Student: The target is the pilus assembly protein PilZ from Halomonadaceae: MTGDSMRDTSEKRDFIRMHVDTVIELFEDGSDQRMEGRCVDLSATGMAVEMERELAEGQRVHTSLPSNNPDFPPFETVSSVLRSEPIEGGRWRVGLRIEEVKR

The starting binder is a nanobody, numbered sequentially: QVQLVESGGGLVQAGGSLRLSCAASGFTGRILAMHWYRQAPGKEREWVAAIDVILDSTHYADSVKGRFTISRDNAKNTVYLQMNSLKPEDTAVYYCNVLLVTSRGLLEDYWGQGTQVTVSS

Co-folded model of the target and the binder:
Amino acid sequence: MTGDSMRDTSEKRDFIRMHVDTVIELFEDGSDQRMEGRCVDLSATGMAVEMERELAEGQRVHTSLPSNNPDFPPFETVSSVLRSEPIEGGRWRVGLRIEEVKR
Amino acid sequence: QVQLVESGGGLVQAGGSLRLSCAASGFTGRILAMHWYRQAPGKEREWVAAIDVILDSTHYADSVKGRFTISRDNAKNTVYLQMNSLKPEDTAVYYCNVLLVTSRGLLEDYWGQGTQVTVSS
């Protein structure tokens, strides 16, 4: 590993991404309205979701990434919104910090 | 404790093939994804291939697509990288990485120590 421990921690987080491109379901904490996005990046500390609206920084959200493998349950989290950045086509890239993986 | 044991590296002539293995053990919980990365001397570590266990899908970097095949054996928690039509630019240390959910609901990743692949012209 490199000699810069602070940068190593940040760069390690970037290196350990799950290369995904799949539909993910979300809902804001306290809402019964389900939203759909496309999970484009998943790592030990967070995920990135492309979707049709922004979410407020700090908003608690529930996510469900469906399983295509019958031996494994859906990957479900409680996460918090780190940022929402506009991208082309009127869509948003929402960065989430994973707080807990549900059982 | 979690252990990742990589094997299958070595010296091979250009156009040849190698099969890398990475066996994961010593953990509780479930594996979400298994990856191969590589690092050539003087270069940054780069992603090579992945198996997304939840999605039951495989993914490849453009530089290896069509030549490398990632696969796994569920019963053994082992990931493989079949490397065909090897080129000198594939020379690198190859690392496996496992992303898993612990029994306590924490998301963690682990790295192997690497296995050297050298492709001579």
């Amino acid at each position: 590993m490199t000699g810069d421990s602070m940068r190593d921690t940040s760069e390690k987080r970037d290196f350990i991404r799950m290369h995904v491109d799949t539909v993910i379901e979300l809902f804001e904490d306290g809402s019964d309205q389900r939203m759909e996005g496309r999970c484009v990046d998943l790592s030990a500390t967070g995920m990135a979701v492309e979707m049709e609206r922004e979410l407020a920084e700090g908003q608690r959200v529930h996510t469900s990434l469906p399983s295509n493998n019958p031996d494994f349950p859906p990957f479900e989290t409680v996460s918090s919104v780190l940022r929402s950045e506009p991208i082309e086509g009127g869509r948003w890239r929402v960065g989430l910090r994973i707080e807990e993986v549900k059982r | 404790q979690v252990q990742l044991v990589e094997s299958g590296g070595g010296l091979v002539q250009a156009g040849g093939s190698l099969r890398l293995s990475c066996a994961a053990s010593g953990f509780t919980g479930r594996i979400l994804a298994m990856h191969w990365y590589r690092q050539a001397p003087g270069k940054e570590r780069e992603w090579v291939a992945a198996i997304d266990v939840i999605l039951d899908s495989t993914h490849y970097a453009d530089s290896v697509k069509g030549r490398f095949t990632i696969s796994r054996d569920n019963a053994k928690n082992t990931v493989y990288l079949q490397m065909n039509s090897l080129k000198p630019e594939d020379t690198a240390v190859y690392y496996c990485n496992v992303l898993l959910v612990t029994s306590r609901g924490l998301l963690e990743d682990y790295w192997g120590q690497g296995t050297q692949v050298t492709v001579s012209s």

Where is the site?

Tutor: It spans target strand residues such as L42, L65, F75 and V101, and loops including R13 to V20 and P66 to F72. All structures and outcomes are computed, not measured. Mutations are always in the binder, and the residues they touch are the target's.

Student: What is your verdict on L32H in CDR1? The starting design has no reliable placement, so the leucine's contacts are unknown.

Tutor: Unfavourable; predicted binding goes down. Placement stays uncertain, so contacts cannot explain why.

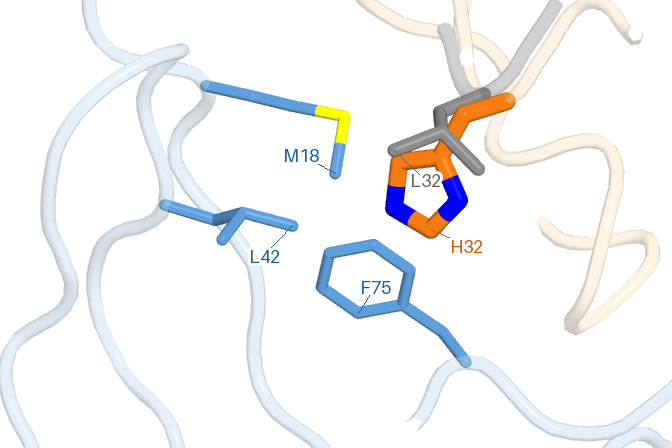
L32H near target M18, L42 and F75, with the old side chain gray, the new one orange and target residues blue. The close-ups each come from a single predicted structure, whose polar contacts are dashed; the description keeps to bonds found in a majority of the models.

Student: Would D56S in CDR2, where contacts are also unknown, be preferred over the starting design?

Tutor: No; neither is predicted to bind better, and the nanobody remains unsettled.

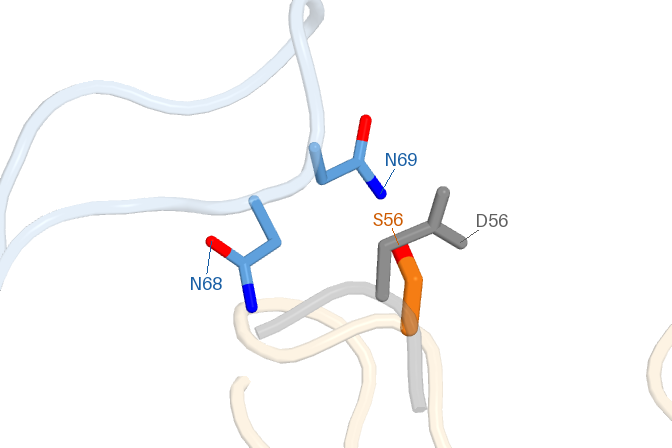
D56S with target N68 and N69.

Student: Is V53W, another CDR2 position without known partners, an upgrade?

Tutor: Yes, a predicted upgrade, and it becomes the current lead. The nanobody settles, with W53 against F72 and a backbone hydrogen bond to N69. The broad aromatic ring probably anchors it.

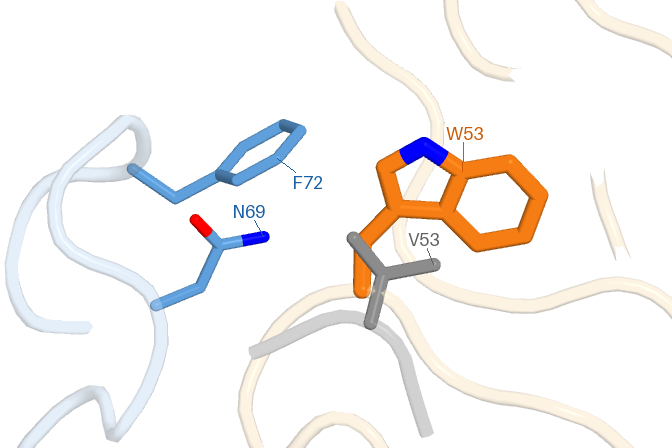
V53W with target N69 and F72.

Student: L32 now touches F75. Does L32I make the binder less effective?

Tutor: No; it is predicted to be equally effective. Isoleucine touches both F72 and F75, apparently an even swap of similar hydrophobic groups. L32 stays.

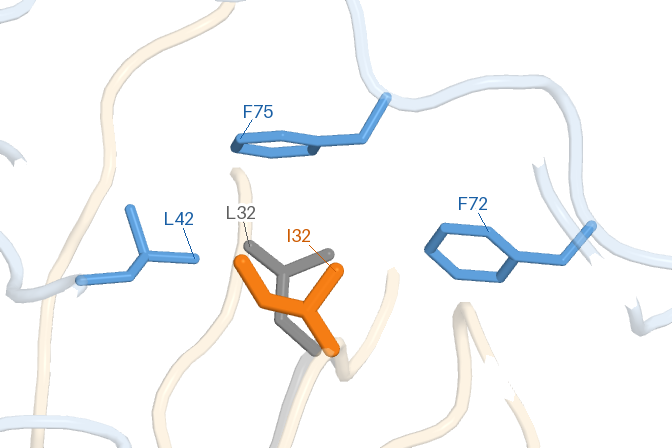
L32I with target L42, F72 and F75.

Student: In CDR3, L107 rests against A44, F75, I98 and V101. How do you judge L107E?

Tutor: Unfavourable; modelled binding falls, and the placement becomes unreliable. Burying a charge in this nonpolar patch is probably costly.

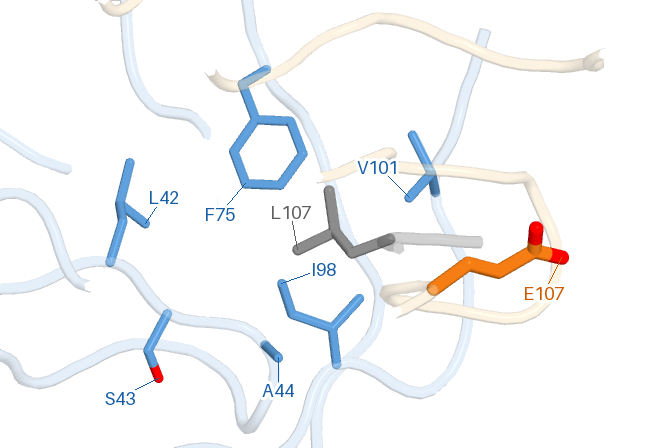
L107E with target A44, F75, I98 and V101.

Student: D56 grazes N68 and N69, while G105 makes a backbone hydrogen bond with V101. Would D56L with G105R be preferred over the current lead?

Tutor: Yes, it is predicted to bind better, and both carry forward. L56 lies against the two asparagines, while R105 keeps the backbone bond and adds a salt bridge to E100. Binder I54 and L55 gain backbone bonds too. Either mutation could be responsible.

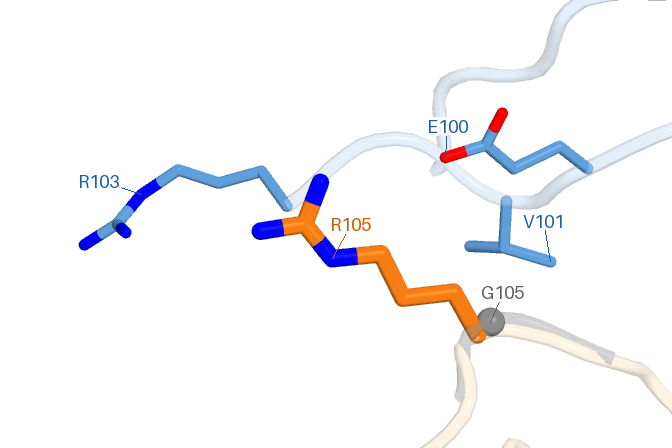
G105R with target E100, V101 and R103.

Student: R30 in CDR1 leans on F72. Is R30Y an upgrade?

Tutor: No, a predicted sideways move, so R30 stays. Tyrosine keeps F72 and bonds to the backbone of R103, without evident benefit.

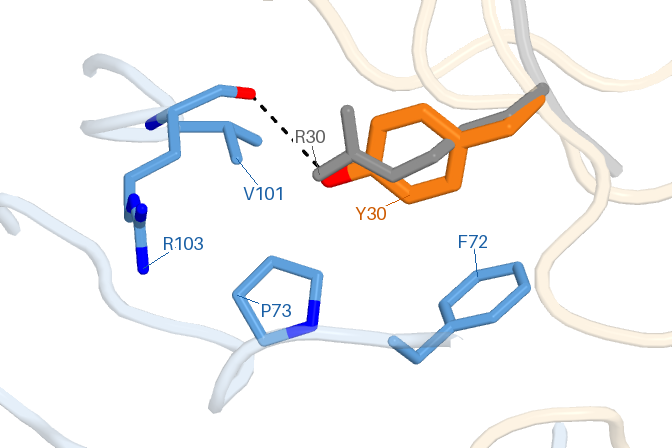
R30Y with target F72 and R103.

Student: L56 touches N68 and N69, and R105 engages E100 and V101. Do L56G and R105G together make the binder less effective?

Tutor: Yes, far less in the prediction, with no dependable placement. An earlier lead settled with G105, so glycine at 56 probably contributes, perhaps by loosening CDR2.

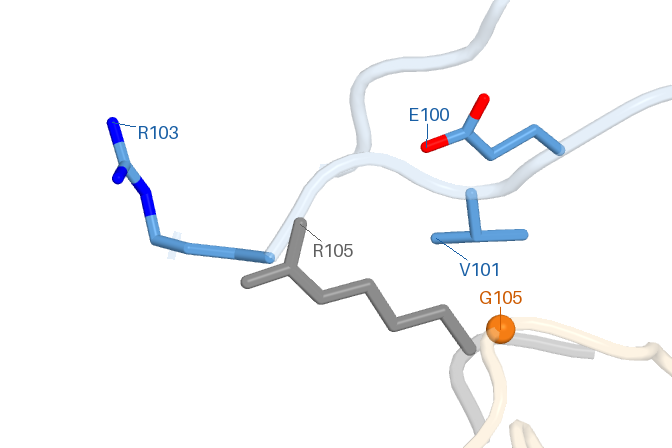
R105G with target E100, V101 and R103.

Student: I54 touches L65, S67, F72 and F75, with backbone bonds along S67 to N69. L106 brushes E99. What is the verdict on I54W with L106M?

Tutor: Unfavourable; predicted binding drops. W54 keeps the bonds and reaches M18, V20 and L42 but loses F75, while M106 has no lasting partner. Binder H35 and H59 also lose contacts. The bulky ring may displace them, though neither mutation is isolated.

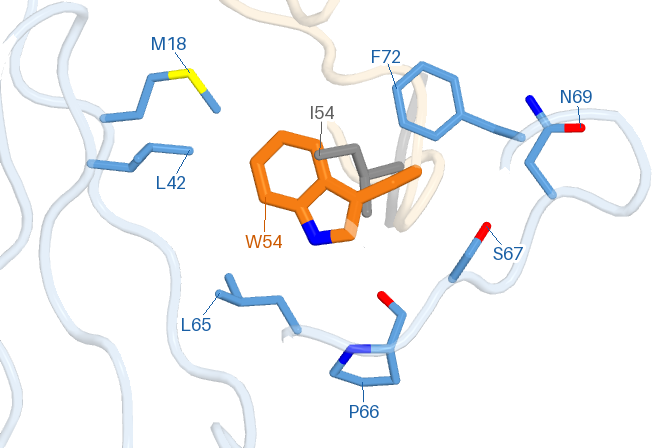
I54W with target M18, L42, L65, S67 and F72.

Student: R30 touches F72, and L107 covers A44, F75 and V101. Would R30I with L107A be preferred?

Tutor: No, the current lead is predicted to bind far better. I30 keeps F72, but A107 only skims A44. Together with L107E, this suggests that 107 needs nonpolar bulk, although R30I may share the blame.

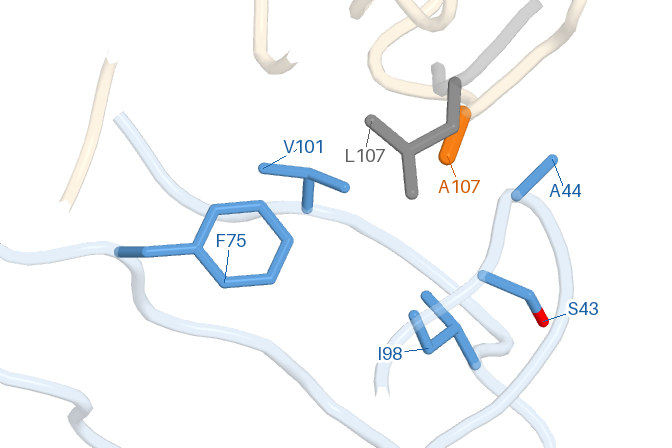
L107A with target A44, F75 and V101.

Student: D52 in CDR2 touches M18, and R105 pairs with E100. Is D52G with R105I an upgrade?

Tutor: No, a large predicted downgrade. G52 loses M18, and I105 touches V101 and K102 but gives up the salt bridge and backbone bond. Either loss could matter.

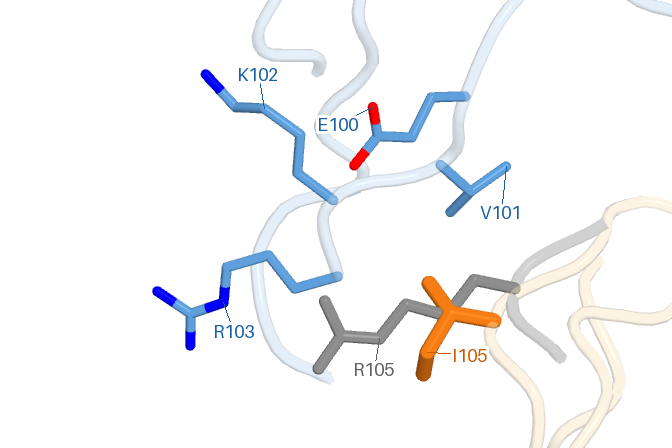
R105I with target E100, V101 and K102.

Student: L32 contacts M18, L42, F72 and F75, while S57 has no regular partner. Do L32F and S57L make the binder less effective?

Tutor: No, more effective as modelled, and both join the current lead. The nanobody shifts, F32 trades F72 for S43, and L57 reaches V20. Binder W47 now meets I16. Fuller hydrophobic coverage is a plausible reason, with the credit unresolved.

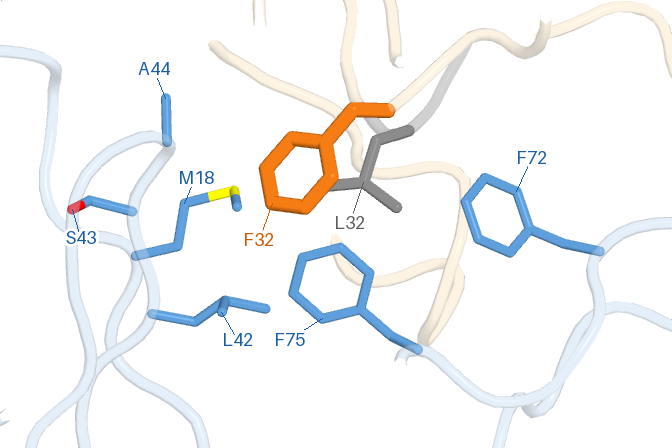
L32F with target M18, L42, S43, F72 and F75.

Student: D52 still touches M18. What is your verdict on D52N?

Tutor: Strongly unfavourable; predicted binding falls sharply. N52 keeps M18, but the nanobody moves, and binder W47 loses I16 while L55 loses its bond to N68. The carboxylate may help shape CDR2, though contacts alone don't establish that.

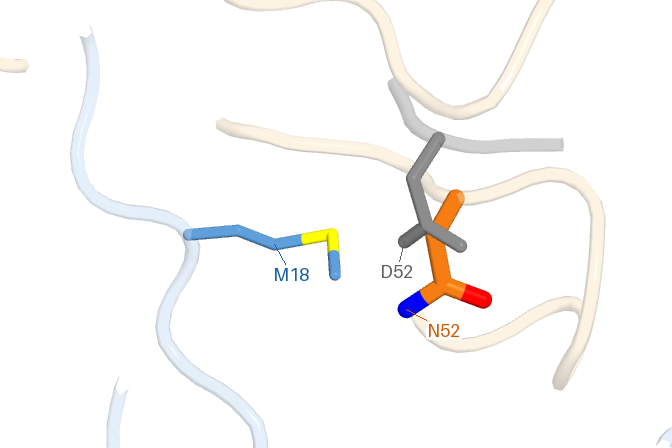
D52N with target M18.

Student: R30 touches F72 and P73 and bonds to R103's backbone. D109 in CDR3 touches F15 and forms a salt bridge with R13. Would R30Y with D109E be preferred?

Tutor: No, the current lead is predicted to bind better. Y30 touches F72 and R103 but loses P73 and the bond. E109 keeps the bridge and loses F15. R30Y was neutral earlier, so the cause is unclear.

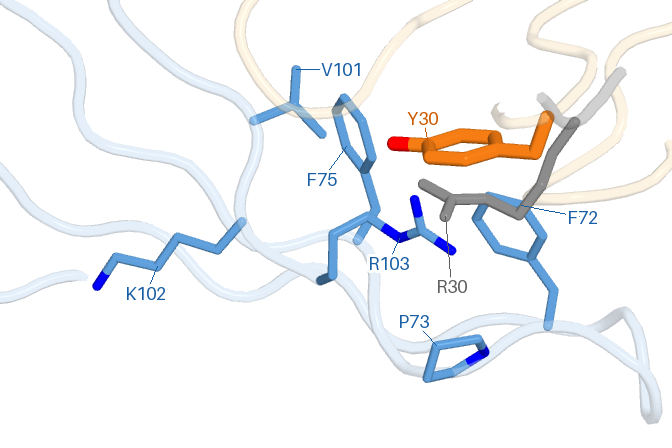
R30Y with target F72, P73 and R103.

Student: A33 in CDR1 has no consistent contact, and D109 meets R13 and F15. Is A33S with D109E an upgrade?

Tutor: Yes, a predicted upgrade, and both are kept. S33 touches M18, E109 lies along R13 with the bridge intact, and binder Y37 gains a hydrogen bond to R13. Since D109E also appears in a losing pair, its value may depend on the accompanying mutation.

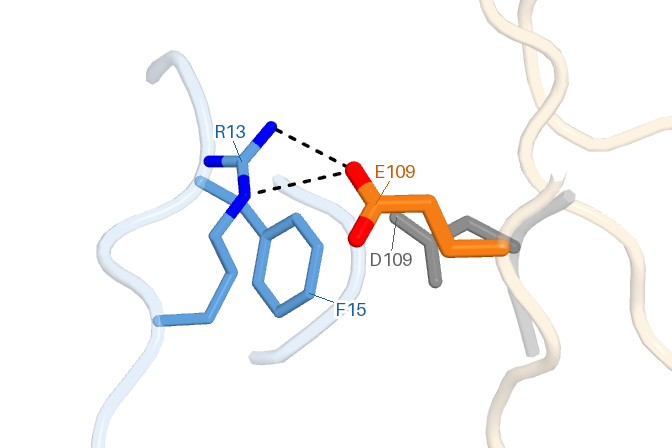
D109E with target R13 and F15.

Student: R30 touches F72, and D52 touches M18. Do R30Y and D52N together make the binder less effective?

Tutor: Yes, far less by prediction. Both contacts survive, but the nanobody shifts, pulling its F32 and S33 off M18. D52N is the likelier cause, given its effect alone.

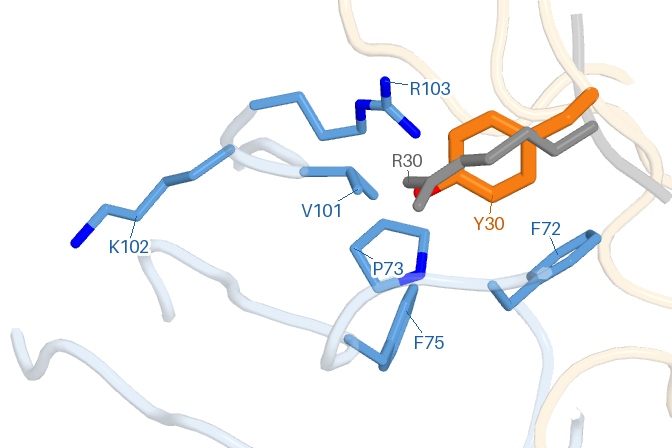
R30Y with target F72, P73 and R103.

Student: Which design is best overall?

Tutor: The one carrying L32F, A33S, V53W, D56L, S57L, G105R and D109E. It is predicted to bind far better than the start, with a confidently modelled interface.

Its sequence is: QVQLVESGGGLVQAGGSLRLSCAASGFTGRIFSMHWYRQAPGKEREWVAAIDWILLLTHYADSVKGRFTISRDNAKNTVYLQMNSLKPEDTAVYYCNVLLVTSRRLLEEYWGQGTQVTVSS

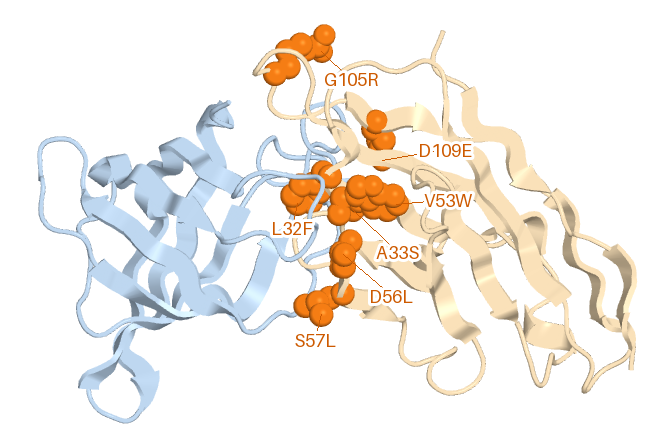
The final complex, with the target pale blue, the binder pale orange and side chains that differ from the start as orange spheres.

Student: So what does this target want from a binder?

Tutor: The predictions favor hydrophobic coverage with polar anchors. That means binder F32 over target M18, L42 and F75, tryptophan at 53 against F72, and leucine at 107 against F15 and A44. CDR2 should bond through its backbone along target S67 to N69, with isoleucine at 54 and leucines at 55 to 57.

They also favor aspartate at binder 52 and an acidic residue at 109 facing target R13. S33 and R105 arrive in successful pairs, but neither is isolated, and R105 shows no steady contact in the final model.

They disfavor asparagine at 52, glutamate at 107 and, on the unsettled starting design, histidine at 32. On evidence from pairs only, also avoid glycine at 52 or 56, tryptophan at 54 and alanine at 107.